Variants of a nanobody against a bacterial TfoX N-terminal domain-containing protein

The target was a bacterial TfoX N-terminal domain-containing protein.

Target sequence: MWEERLKIFDAIVAKCPRFERKGKSMIYTSANGHMFGLLNKAGEIGFRYSKEVQENYIKEFNSDYYKSYGAVMKGYVLIPSNMLTDLDKLAEYLNESYDYVMSLPPK

Starting nanobody, numbered sequentially along the chain: EVQLLESGGGEVQPGGSLRLSCAASGFTISSYGMSWYRQAPGKQREWVSTILRLGYIYYAESVKGRFTISRDNAKNTLYLQMSSLRAEDTAVYYCATYGLSGSGSYSGSNSYYWGQGTLVTVKP

The two are predicted to dock like this:
């Protein structure tokens, strides 16, 4: 089950030539010193944005804030399971998350 | 089918201004995120700015306060207004979009669609 979600996460990232998946136990993407894509232990995928974009996508996707280890992750949108069949669109959304973290001061 | 055509580049003095245009065809720019990139001689392509589908905007730190991205959905055209130009802004500028699977000239899920670029030269 989690392995199936990891395959989905990796398939999304494979469509994104500017970054690659990192981590073995914690699965993520990062750029400019900031994480922006996550897969949690429950198999939930989250993408990070500015607060305004986050709030808009939560409404548009009919979704929710993203949690990891019980904590709401600032700026992250939970990718609902009904969107996991459109990997091209998810890659577009993950590329937008990358653009967001590239706009932040480098760490 | 999908085409991105940049224009408006040229030579300019330091402190000067230019407006770049990117005419898009084969898709509706308001349905996707649109970006500007640049590539200086001998350097890797560098992200400059993105305007998201809903109009939210991001800039690279190096251009904040000097460059303004915008679009005209009726003309299907993306713009980059550049001001306070510096020598380090000299580059070929490209507009780009991602996620046009099944509708682009190079329909493919793992690449940006790019224009041919327009050269901006800021004199020393």

All structures and effects on binding were computed by a model, and none was measured.

Trial 1 swapped the binder's Tyr56 to Gln, and predicted binding fell below that of the starting design, the first incumbent. This CDR2 tyrosine had lain against Glu52, Val53 and Asn56 on a target helix. With glutamine, the model could not place the binder reliably, which suggested that a flexible amide was a poor substitute for a broad ring.

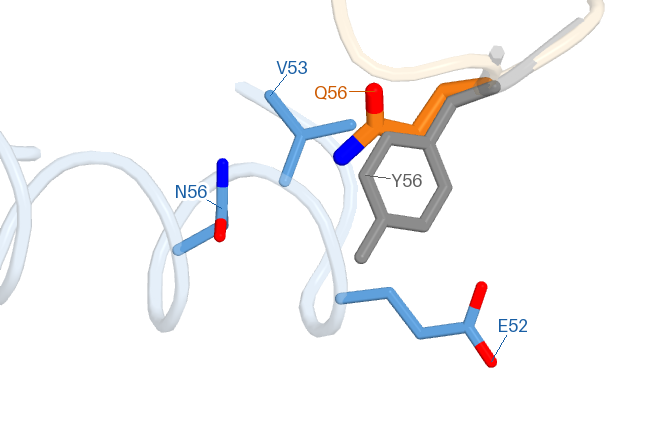
Tyr56 to Gln overlaid on the incumbent's pose, with the old side chain gray, the new one orange, and target Glu52, Val53 and Asn56 blue. The close-ups each come from a single predicted structure, whose polar contacts are dashed; the text goes by what most predictions agree on, which may be fewer bonds.

Trial 2, Tyr58 to Thr in CDR2, was predicted to destabilize the complex. The tyrosine had covered the target's helical residues Asp99, Tyr100 and Ser103. The variant had no dependable pose, but threonine was probably too short to span that surface.

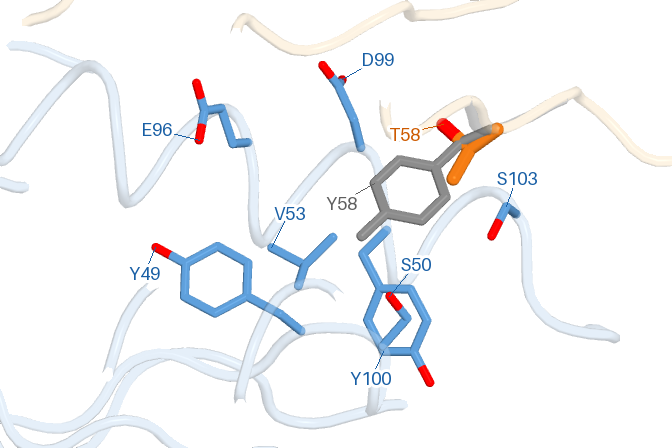
Tyr58 to Thr overlaid on the incumbent's pose, near target Asp99, Tyr100 and Ser103.

Trial 3 changed Tyr58 to Ser, giving by the model's reckoning a weaker binder than the incumbent. Its placement was also uncertain. Serine kept a hydroxyl but lacked the ring that had met target Tyr100, so a hydroxyl alone seemed insufficient.

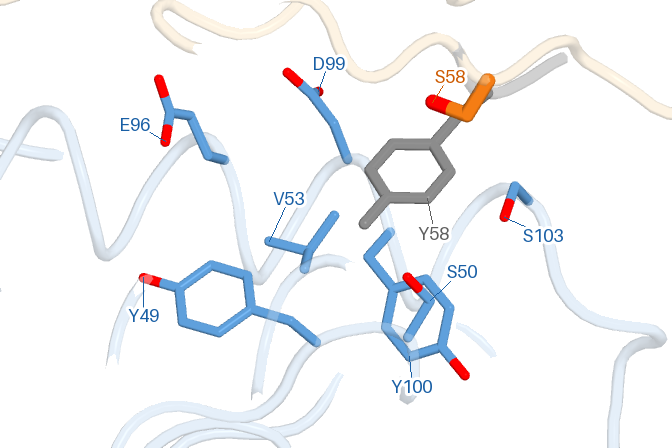
Tyr58 to Ser, near target Asp99, Tyr100 and Ser103.

In trial 4, Tyr112 to Gln in CDR3 moved predicted binding downward. The tyrosine had both hydrogen-bonded to and rested against Arg18 in a target loop, whereas the variant found no settled arrangement. Glutamine could also form hydrogen bonds, so the loss may have reflected the ring's reach and flat face.

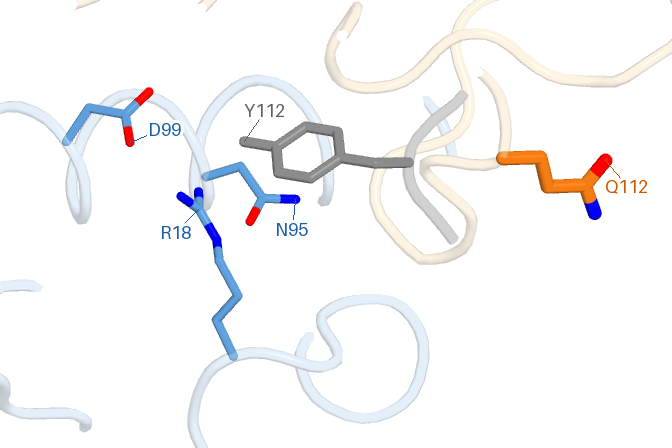
Tyr112 to Gln overlaid on the incumbent's pose, near target Arg18, Asn95 and Asp99.

Trial 5 introduced Tyr98 to Ala in CDR3, which appeared unfavorable to modelled binding. The ring had leaned on Asn95 in a target helix. No trustworthy complex emerged with alanine, whose methyl group presumably left that space unfilled.

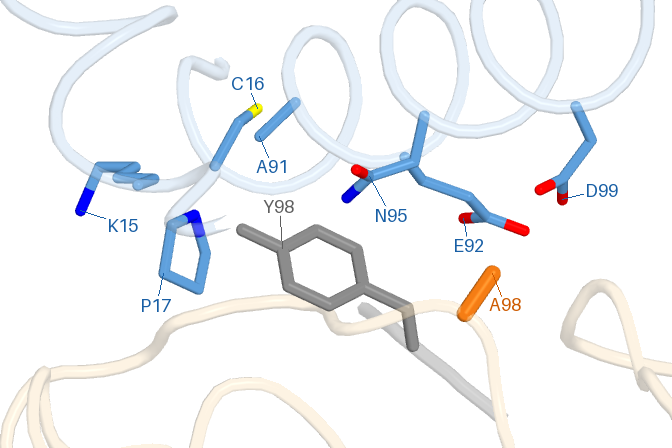
Tyr98 to Ala, near target Ala91, Glu92 and Asn95.

For trial 6, Tyr98 to Gly, the model expected binding to fall. Glycine left no side chain to meet target Asn95, and the binder's position was unresolved. Added backbone flexibility may have compounded the loss of packing.

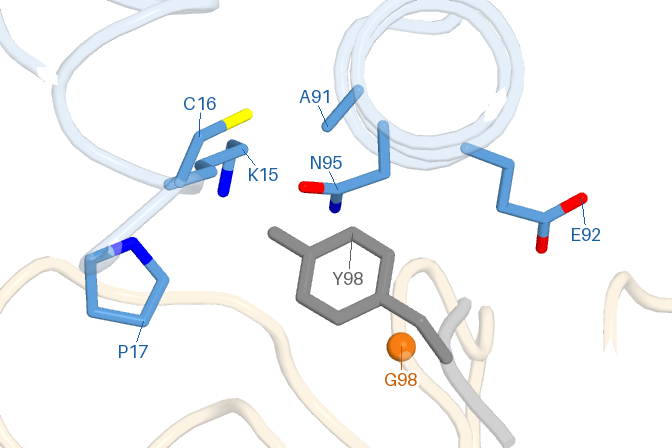
Tyr98 to Gly, near target Ala91, Glu92 and Asn95.

After Tyr58 to His in trial 7, predicted binding was reduced. No reliable contacts replaced those with target Asp99, Tyr100 and Ser103. Histidine was aromatic but smaller and more polar, and together with threonine and serine it implied that the site needed a large ring.

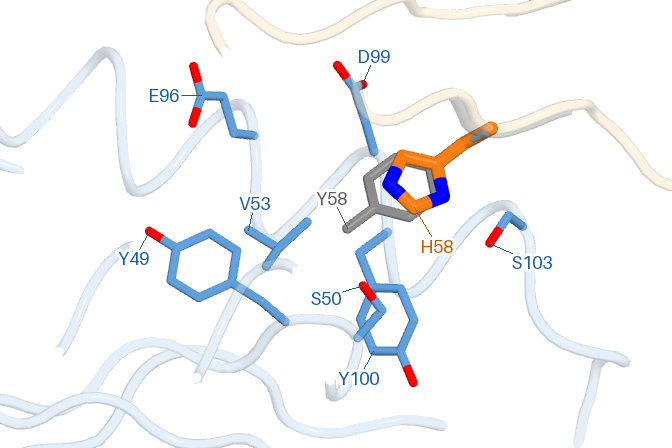
Tyr58 to His overlaid on the incumbent's pose, near target Asp99, Tyr100 and Ser103.

Trial 8, Leu54 to Trp in CDR2, was predicted to stabilize the complex. Leucine had only grazed target Asn56 and Glu60, whereas tryptophan settled against target Val53 and Asn56, probably burying more of the helix under its wide indole ring. Nearby, binder Tyr56 left target Asn56 and gained packing and a hydrogen bond with target Ser50. Farther off, binder Tyr112 lost its packing against target Arg18. The variant became the incumbent.

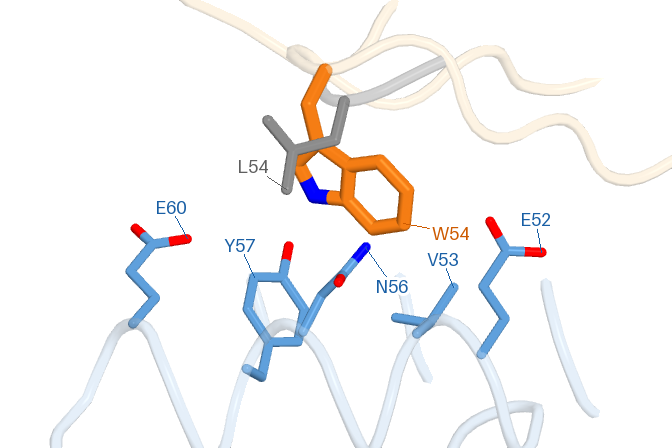
Leu54 to Trp, near target Val53, Asn56 and Glu60.

Trial 9 changed Thr50 to Arg in CDR2, and the model judged the variant a far weaker binder than the incumbent. Threonine had sat against target Asp99 and hydrogen-bonded to it. Although arginine could in principle pair with that acid, no credible pose resulted. A site suited to a short side chain probably had no room for such a long one.

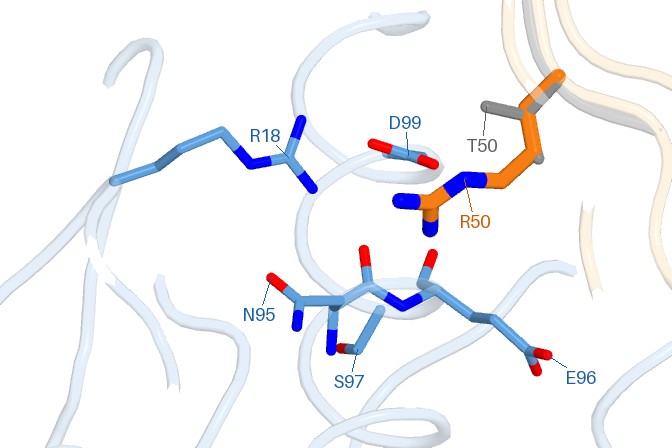
Thr50 to Arg overlaid on the incumbent's pose, near target Arg18, Glu96 and Asp99.

In trial 10, Trp54 to Asn sent predicted binding sharply downward. The swap removed the indole that had covered target Val53 and Asn56, and the docking became uncertain. Taken with the result for leucine, this suggested that the position rewarded a large nonpolar surface.

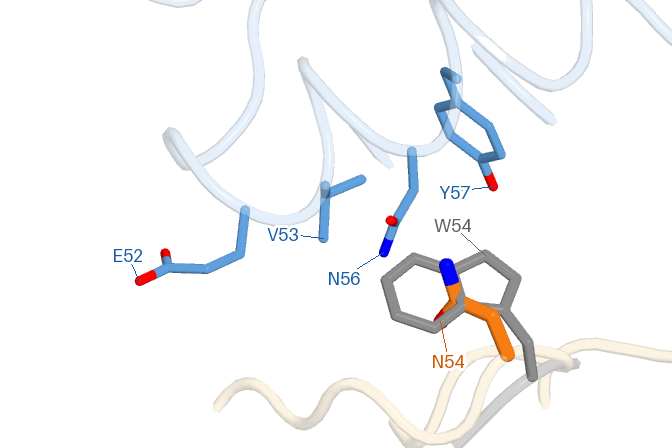
Trp54 to Asn, near target Val53, Asn56 and Tyr57.

Trial 11 introduced Tyr98 to Arg, which appeared highly unfavorable to modelled binding. In this incumbent the tyrosine only brushed target Arg18, Glu92, Asn95 and Asp99, and the variant could not be placed with confidence. Such light contacts did not explain so large a loss, though repulsion from target Arg18 was one possibility.

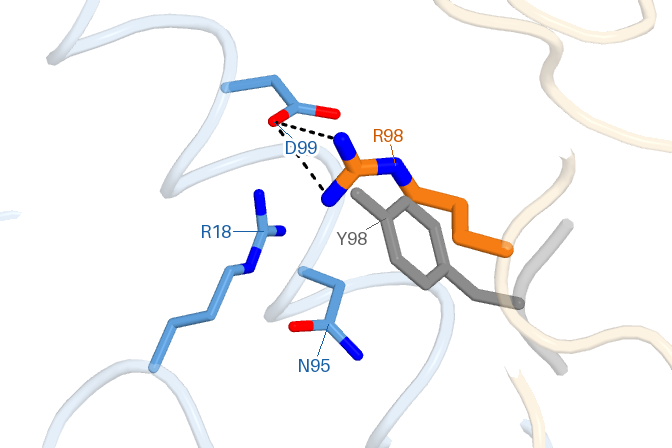
Tyr98 to Arg, near target Arg18, Asn95 and Asp99.

For trial 12, Leu52 to Arg in CDR2, the model expected binding to fall steeply. Leucine had nestled against target Val53 and Glu96, bridging two helical stretches. Arginine yielded no convincing complex, perhaps because burying a long, charged group cost more than the nearby glutamate could repay.

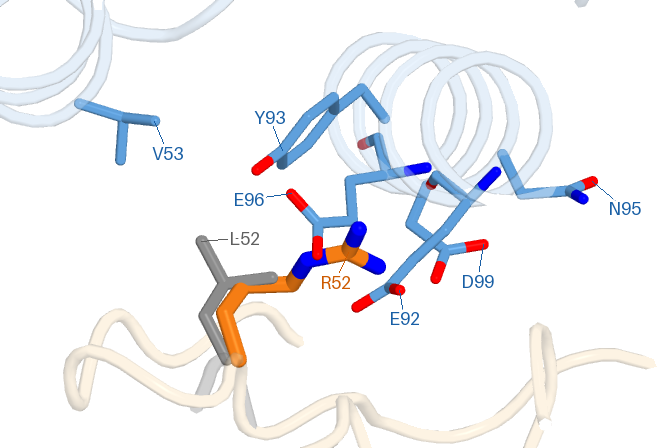
Leu52 to Arg overlaid on the incumbent's pose, near target Val53 and Glu96.

After Ser101 to Gly in trial 13, predicted binding was improved. This CDR3 serine had scarcely reached target Asp88, and glycine made no lasting contact, but binder Tyr98 gained packing against target Glu92. A more flexible backbone may have let the loop sit closer. The swap was carried forward alongside Trp54.

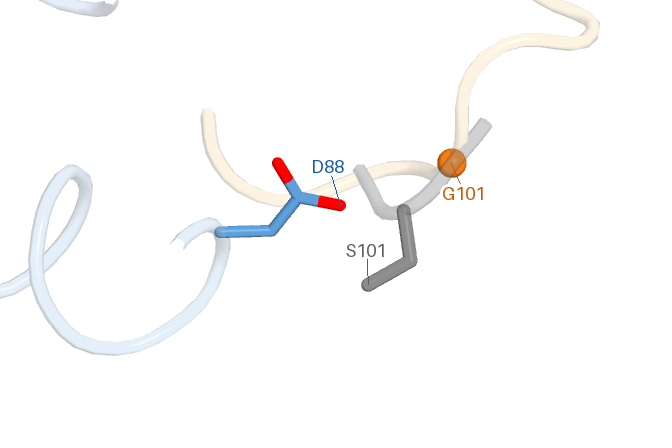
Ser101 to Gly, near target Asp88.

Trial 14, Gly33 to Ser in CDR1, was predicted to stabilize the complex. Glycine had made only glancing contact with target Glu92 and Glu96, a helical turn apart. Serine hydrogen-bonded to both, packed against Glu96 and added a backbone hydrogen bond to Glu92. A small hydrogen-bond donor apparently suited this acidic patch, and Ser33 joined Trp54 and Gly101 in the incumbent.

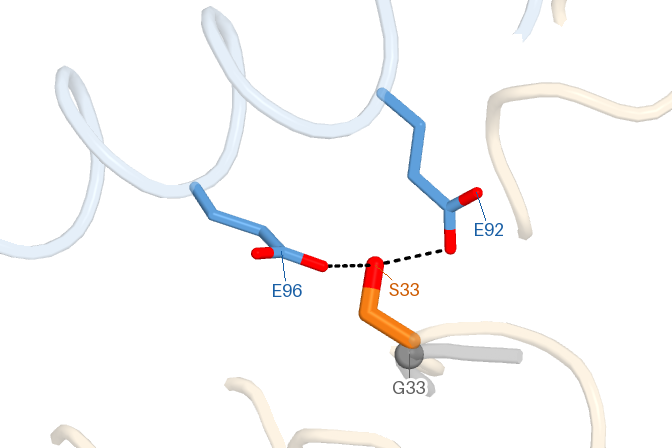
Gly33 to Ser, near target Glu92 and Glu96.

Trial 15 changed Arg53 to Phe in CDR2, giving by the model's estimate a far weaker binder than the incumbent. Arginine had formed a salt bridge with target Glu60, while lying near the like charge of target Lys89. Phenylalanine removed both attraction and repulsion and left the pose in doubt, so the salt bridge probably mattered more.

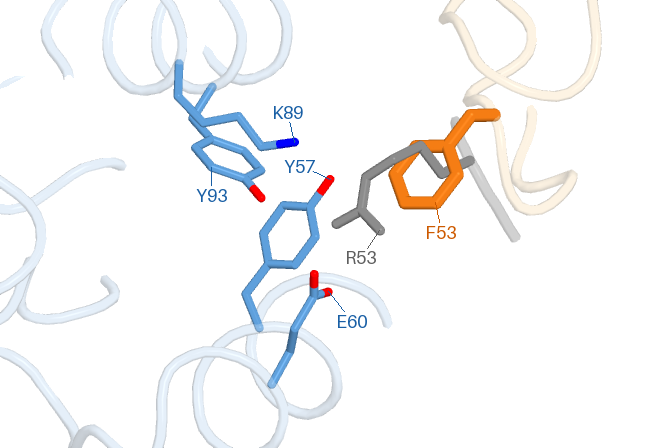
Arg53 to Phe, near target Tyr57, Glu60 and Lys89.

In trial 16, Tyr98 to Ile moved predicted binding upward. The tyrosine had by then been hydrogen-bonding to target Arg18 and lying against target Glu92 and Asn95. Isoleucine gave up the hydrogen bond and kept the packing, so the contacts alone did not explain the gain. Set beside alanine, glycine and arginine, it suggested a need for uncharged bulk that did not have to be aromatic. The swap was kept.

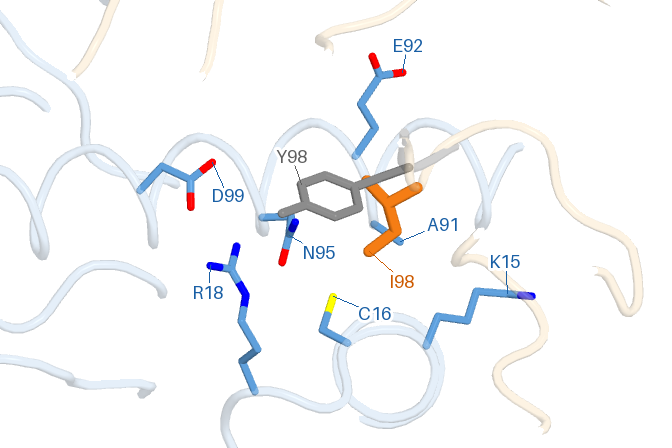
Tyr98 to Ile, near target Arg18, Glu92 and Asn95.

The best design of the series combined Gly33 to Ser, Leu54 to Trp, Tyr98 to Ile and Ser101 to Gly. It ranked far above the start in predicted binding, and its interface was modelled with confidence.

Final sequence: EVQLLESGGGEVQPGGSLRLSCAASGFTISSYSMSWYRQAPGKQREWVSTILRWGYIYYAESVKGRFTISRDNAKNTLYLQMSSLRAEDTAVYYCATIGLGGSGSYSGSNSYYWGQGTLVTVKP

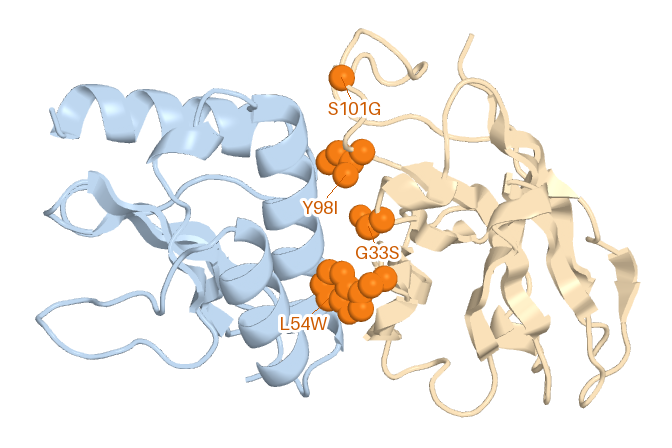
The final complex, with the target pale blue, the binder pale orange and the side chains that differ from the start as orange spheres.

Along the target helix from Glu52 to Glu60, the predictions favored large aromatic side chains at binder positions 54 and 56, and arginine at 53 to pair with target Glu60. Along the target's acidic stretch from Glu92 to Ser103, they favored small hydroxyl-bearing residues at binder positions 33 and 50, branched nonpolar ones at 52 and 98, and tyrosine at 58 against target Tyr100. In CDR3 they also preferred Tyr112, which hydrogen-bonded to target Arg18, and glycine at 101. The binder's framework residues Tyr37, Trp47 and Lys64 contributed contacts as well, but were never varied.

The predictions disfavored replacing interface rings with smaller polar groups, emptying binder position 98 and giving up the salt bridge. They also disfavored arginine at binder positions 50, 52 and 98, despite the target's nearby acids. This surface appeared to reward close fit and well-placed hydrogen bonds more than added positive charge.